# Mutating a nanobody against a phosphopantetheine attachment site

The target was a phosphopantetheine attachment site from Flavobacteriaceae.

Target sequence: MKSEELSVKSHKLWSDVLSNEKINREEDFFDQGGTSLSLIELISKTKEHFSVSLKASDFEEGLSLEIYEGLILKSMNKEPQKVV

Starting nanobody, numbered sequentially: QVQLQESGGGLVQAGGSLRLSCAASGTILSSVVVGWYRQAPGKERELVAGISSEGNTKYADSVKSRFTISRDNAKNTVYLQMNSLKPEDTAVYYCAAFFFEGGLREYWGQGTQVTVSS

All structures and binding effects described here came from computational prediction, not laboratory measurement.

Candidate 1. S52F/F98Y changed a CDR2 serine resting against target L37 and a CDR3 phenylalanine against target I40. This form was predicted to perform far worse than the parent sequence, here the starting nanobody. No reliable complex emerged, possibly because a ring crowded position 52.

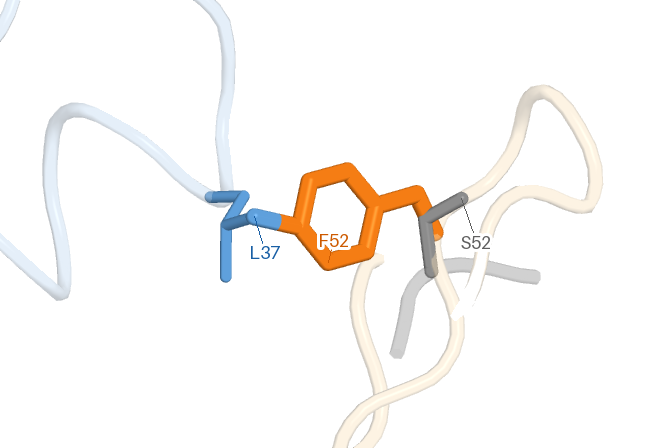
S52F beside target L37, with the old side chain gray, the new one orange and target residues blue. The close-ups each come from a single predicted structure, whose polar contacts are dashed; the text goes by what most predictions agree on, which may be fewer bonds.

Candidate 2. V33S/S52I altered the same serine and a CDR1 valine that grazed target S36, L37 and I40. The prediction was a large regression. The binder found no dependable placement; lost hydrophobic surface at 33 or added bulk at 52 could have been responsible.

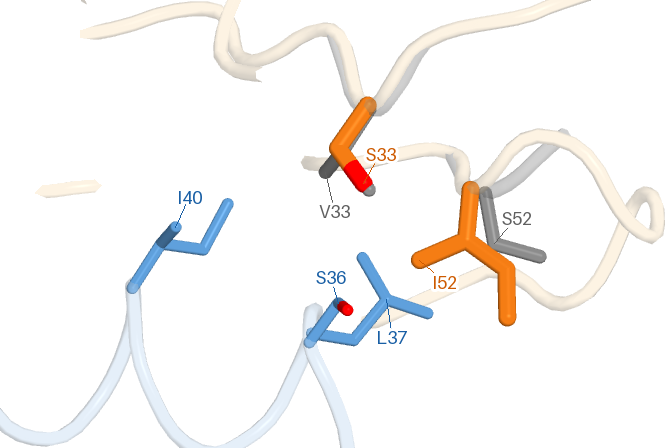
V33S/S52I overlaid on the parent pose, near target S36, L37 and I40.

Candidate 3. I28D/V33A/F99D shortened that valine and put aspartates at two positions without steady target contacts. The expected effect on affinity was strongly detrimental. The binding geometry became uncertain, perhaps because removing hydrophobic side chains unsettled the loops.

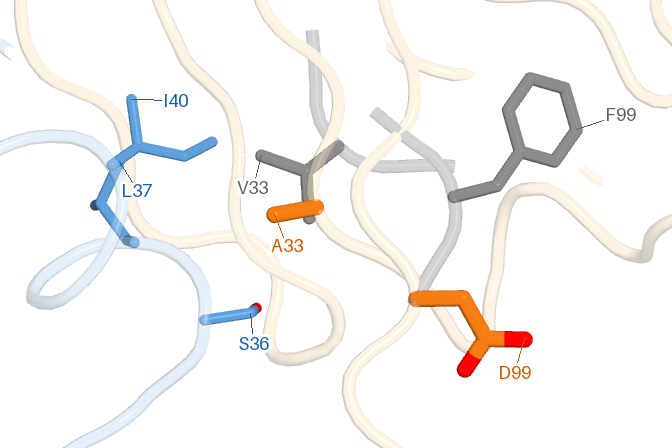
V33A and F99D with target S36, L37 and I40.

Candidate 4. S52R/F98S replaced the residues lying against target L37 and I40, respectively. The computed consequence for complex formation was a heavy loss. No convincing pose remained. Arginine may have been too long for its site, and serine too small to cover the target isoleucine.

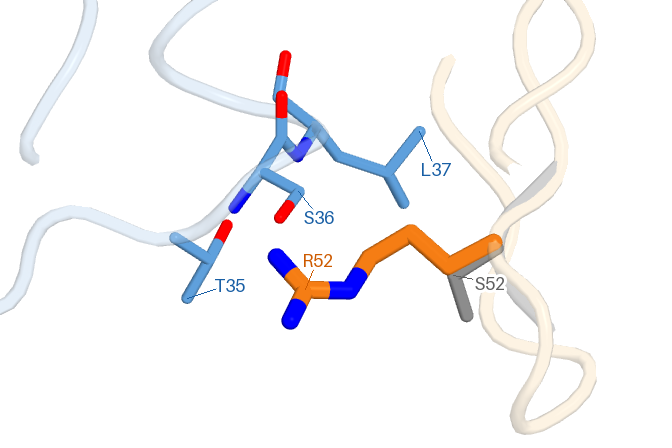
S52R overlaid on the parent pose, near target T35, S36 and L37.

Candidate 5. In T57S/F100L/L104K, the original threonine had brushed target L37, the phenylalanine had met target S36 and L39, and the leucine had met target A56. This binder was predicted to underperform the parent sequence badly. It could not be placed reliably, plausibly because CDR3 had lost a ring and gained a charge at nonpolar contacts.

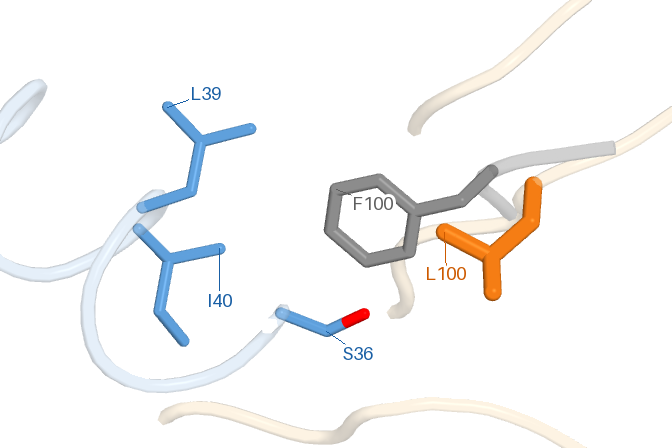
F100L overlaid on the parent pose, with target S36, L39 and I40.

Candidate 6. S52D/L104M changed the residues touching target L37 and A56. This form was predicted to bind better and became the parent sequence. D52 stayed against target L37, while M104 reached target I43 as well as A56; framework E44 left target E48. Methionine's flexible reach and the separation of like charges may have helped, although neither mutation was tested alone.

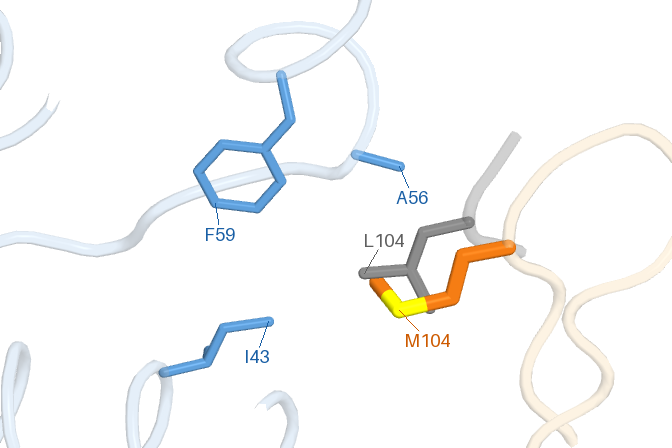
L104M with target I43, A56 and F59.

Candidate 7. G50E/I51Y enlarged two CDR2 residues that only skimmed target L37. The modelled result was a steep step down from the parent sequence. No credible pose was found. The glycine's site may have lacked room for glutamate, whose charge could also have repelled target E41.

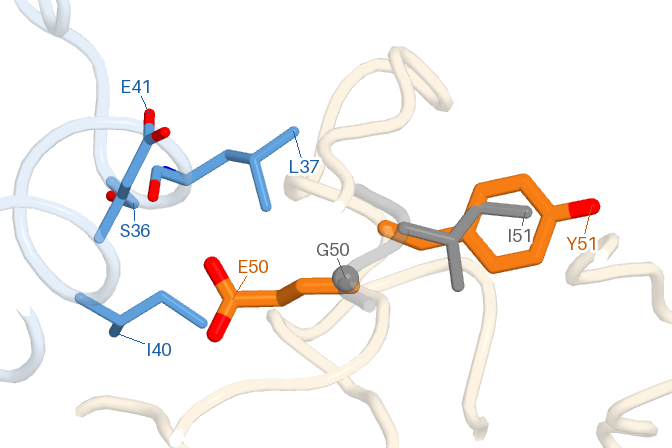
G50E/I51Y overlaid on the parent pose, near target S36, L37, I40 and E41.

Candidate 8. V33T/K58L/F99D changed the valine, by now nestled against target S36, L37 and I40, and the noncontacting F99. It also removed a lysine that touched target L37 and S38, formed a salt bridge with E41 and hydrogen-bonded to the V17 backbone. The predicted effect on affinity was beneficial, and all three mutations were carried forward. T33 kept target S36 and L37, L58 kept only L37, and D99 made no steady contact. Binder F100 spread onto target I40 and A56, and framework R45 gained a backbone hydrogen bond with target K47. These gains apparently outweighed the lysine's polar bonds and the loss of binder L47's contact with target E41 and M104's with target I43.

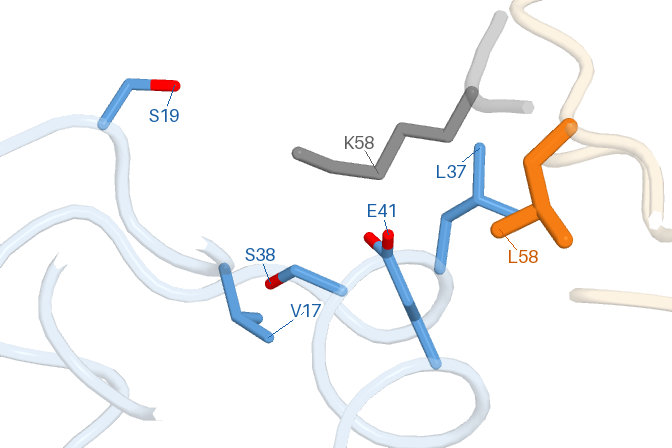
K58L with target V17, S19, L37, S38 and E41.

Candidate 9. D52P/G103E replaced the aspartate on target L37 and a glycine just reaching target E60. Predicted complex formation suffered, and the parent sequence stayed. Both contacts persisted and T33 regained target I40, but the R45 hydrogen bond disappeared. Proline may have constrained CDR2, or glutamate may have been repelled by target E60.

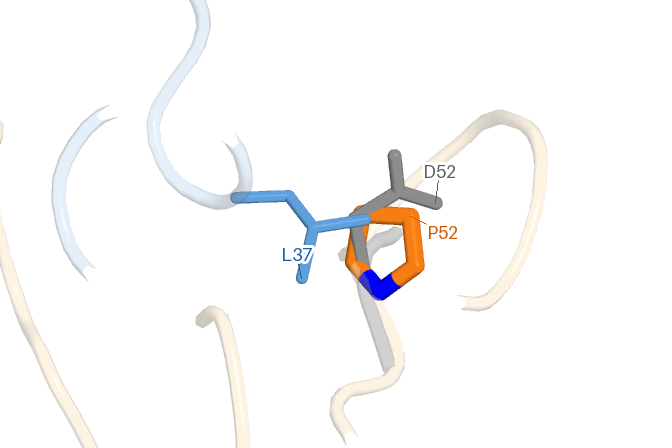
D52P beside target L37.

Candidate 10. F98G/E106P removed the ring on target I40 and a CDR3 glutamate hydrogen-bonded to the backbone of target A56. This binder was expected to fall far short of the parent sequence. It had no trustworthy pose, probably because two contacts were stripped away while the loop's flexibility was altered.

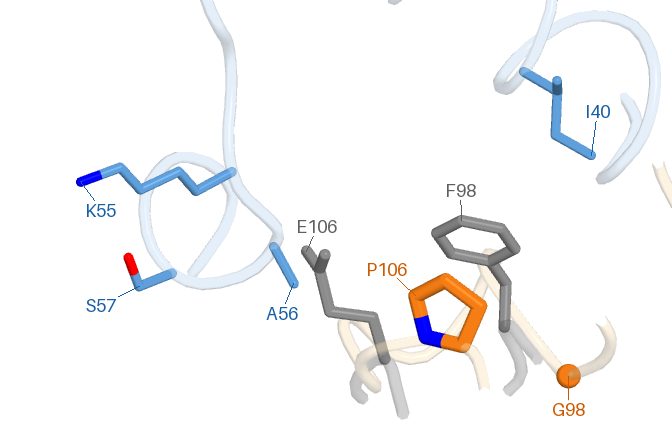
F98G/E106P with target I40, K55, A56 and S57.

Candidate 11. T33I/N56D changed the threonine against target S36 and L37 and a CDR2 asparagine at the edge of L37. This form was predicted to perform much worse. I33 traded target L37 for I40, while D56 still grazed L37. The R45 hydrogen bond vanished, F100 left target A56, and M104 lost a contact with target F59. The larger isoleucine may have shifted the binder, though the new charge could also have contributed.

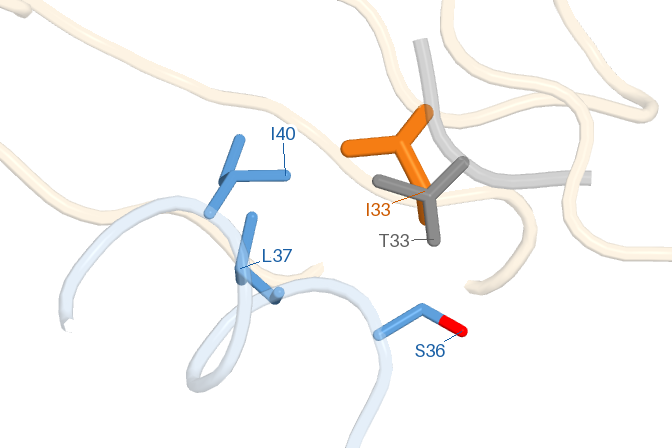
T33I with target S36, L37 and I40.

Candidate 12. F100Q/E106L replaced the ring spanning target S36, L39, I40 and A56, along with the glutamate bonded to the A56 backbone. The prediction was a severe regression. No stable placement emerged. Glutamine presumably covered the nonpolar patch poorly, and leucine could not supply a side-chain hydrogen bond.

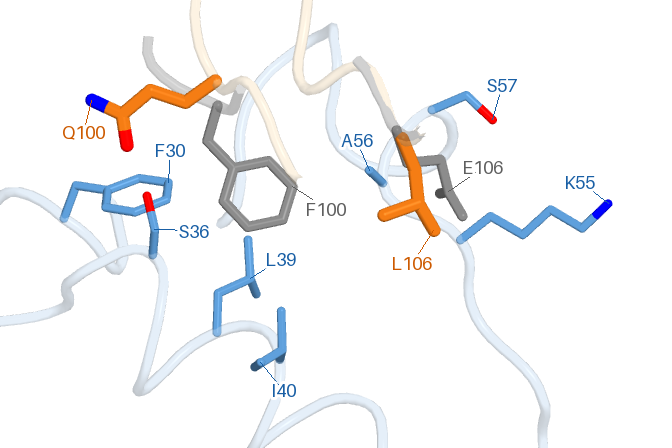
F100Q/E106L overlaid on the parent pose, with target F30, S36, L39, I40, K55, A56 and S57.

Candidate 13. F98I/G103K changed the ring on target I40 and the glycine near target E60. The expected effect on affinity was detrimental. I98 only brushed target I40, and K103 formed no salt bridge with target E60. T33 exchanged its packing on target S36 and L37 for a hydrogen bond to S36. Isoleucine seemed unable to match the ring's reach.

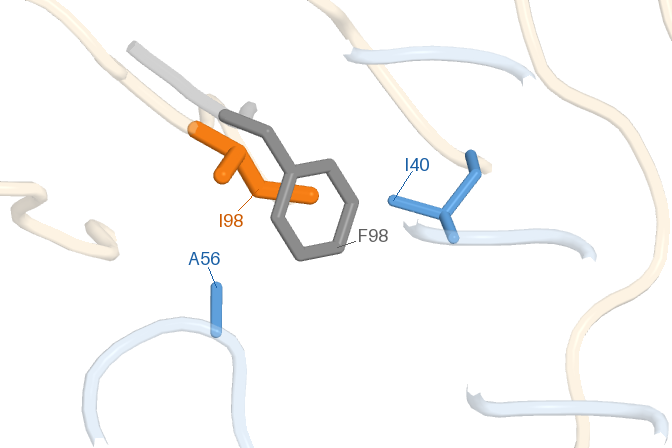
F98I with target I40 and A56.

Candidate 14. N56I/T57N/F98Y altered two residues bordering target L37 and the ring on target I40. The computed consequence for binding was a loss. Yet I56 packed against target L37, N57 still skimmed it, Y98 held target I40, and T33 gained a hydrogen bond to target S36. These contacts did not explain the decline.

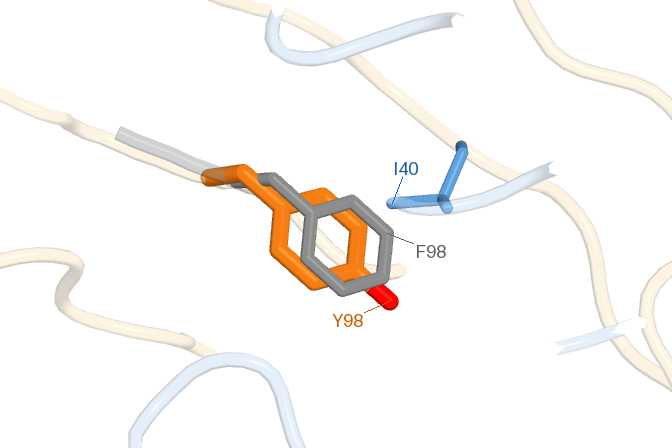
F98Y beside target I40.

Candidate 15. V32L/N56R changed a CDR1 valine without steady target contact and the asparagine bordering target L37. This binder was predicted to outperform the parent sequence and replaced it. L32 remained off the interface, R56 lightly touched target T35 and L37, and T33 added target I40. The benefit may have come from a subtle repositioning of CDR1 or from arginine's longer reach.

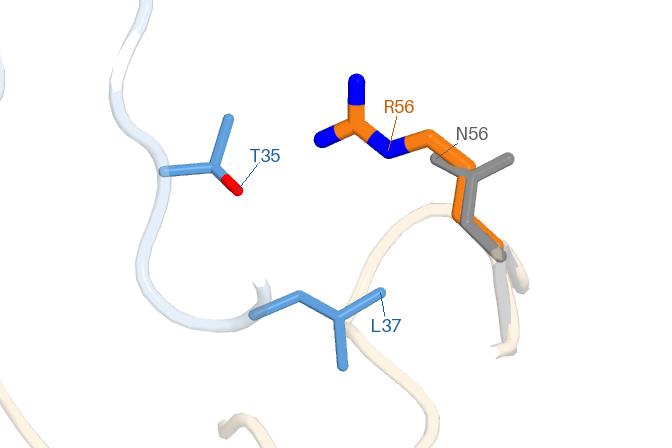
N56R with target T35 and L37.

Candidate 16. R56Q/L58M replaced that arginine, at the fringe of target T35 and L37, and the leucine against L37. This form was predicted to bind far less well. Q56 grazed only target L37, M58 still lay against it, and the R45 hydrogen bond was lost. Such modest contact changes hardly accounted for so large a drop.

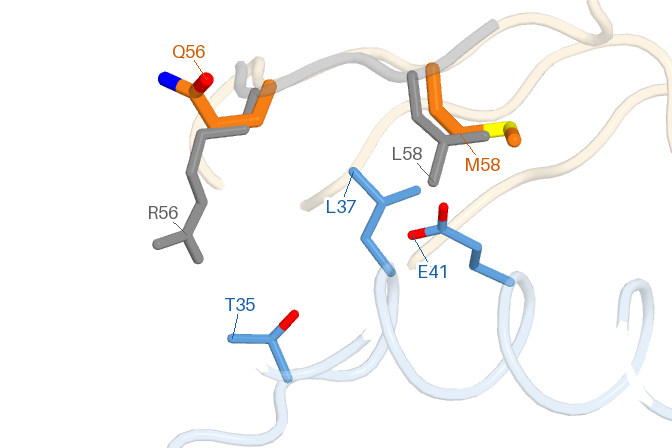
R56Q/L58M with target T35, L37 and E41.

Candidate 17. R56L/L58K/F100L changed the same two residues and the ring covering target S36, L39, I40 and A56. The modelled result was a regression. L56 skimmed target L37, K58 restored the salt bridge to target E41, and binder L47 regained E41 and a backbone hydrogen bond with target S44. However, L100 reached only target S36 and L39. T33 lost target L37 and I40 while hydrogen-bonding to S36, and the R45 bond disappeared. The added polar bonds apparently could not offset the reduced hydrophobic coverage.

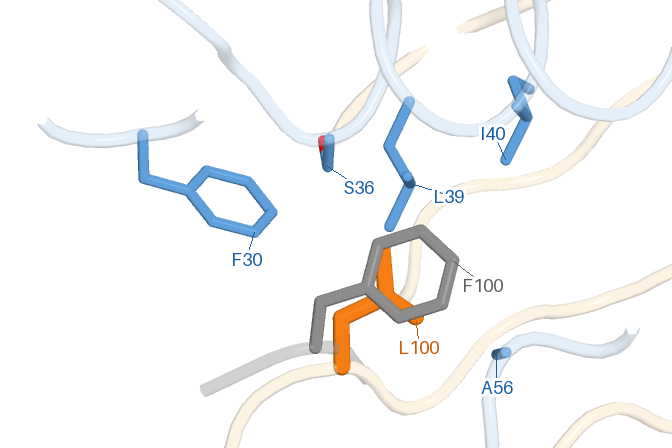
F100L with target F30, S36, L39, I40 and A56.

Candidate 18. R56F/L58P again replaced the arginine near target T35 and L37 and the leucine on L37. The predicted effect on affinity was strongly detrimental, so the parent sequence was retained. No reliable complex formed, possibly because proline distorted the strand leaving CDR2.

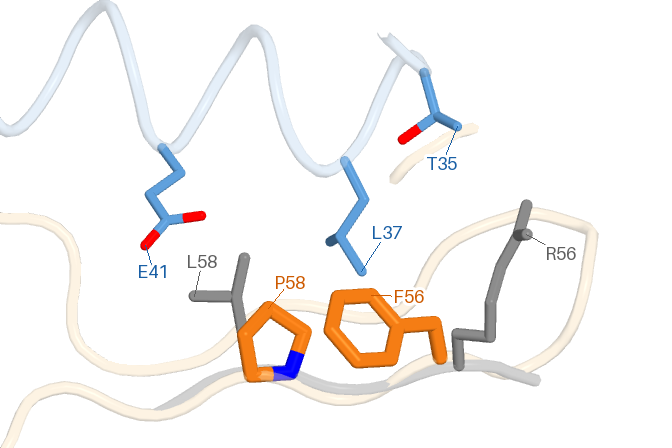
R56F/L58P overlaid on the parent pose, near target T35, L37 and E41.

The best design was candidate 15, carrying V32L/V33T/S52D/N56R/K58L/F99D/L104M. It was predicted to bind far better than the starting nanobody, with moderate confidence in the modelled interface.

Final sequence: QVQLQESGGGLVQAGGSLRLSCAASGTILSSLTVGWYRQAPGKERELVAGIDSEGRTLYADSVKSRFTISRDNAKNTVYLQMNSLKPEDTAVYYCAAFDFEGGMREYWGQGTQVTVSS

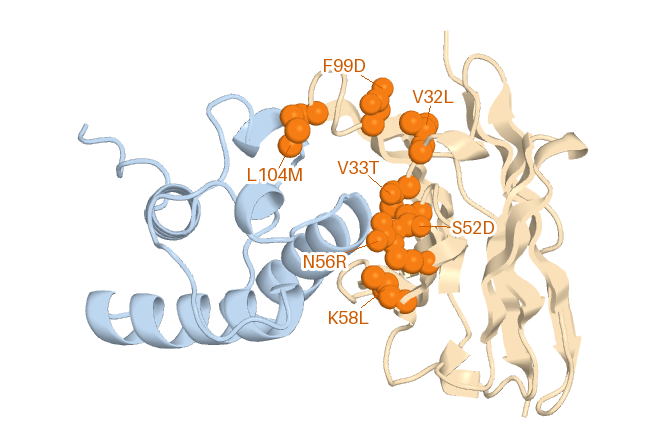
The final complex, with the target pale blue, the binder pale orange and side chains that differ from the start as orange spheres.

Because mutations always came in groups, the preferences at individual positions remain inferences. The predictions favor covering a largely hydrophobic, helical target surface built from L37, L39, I40, A56 and F59. On the binder, they favor phenylalanine at 98 against target I40, phenylalanine at 100 across target S36, L39, I40 and A56, and a flexible nonpolar methionine at 104 against target A56 and F59. Target L37 is best surrounded by a compact threonine at 33, a short aspartate at 52 and leucine at 58, with arginine at 56 on the rim. Framework L47 adds packing on target I40 and S44, while binder R45 and E106 supply hydrogen bonds to target K47 and A56.

The predictions argue against replacing either of those phenylalanines, adding bulk at binder positions 33, 50 or 52, putting lysine at 104, or introducing proline at 52, 58 or 106. They favor keeping close nonpolar packing over securing a salt bridge to target E41.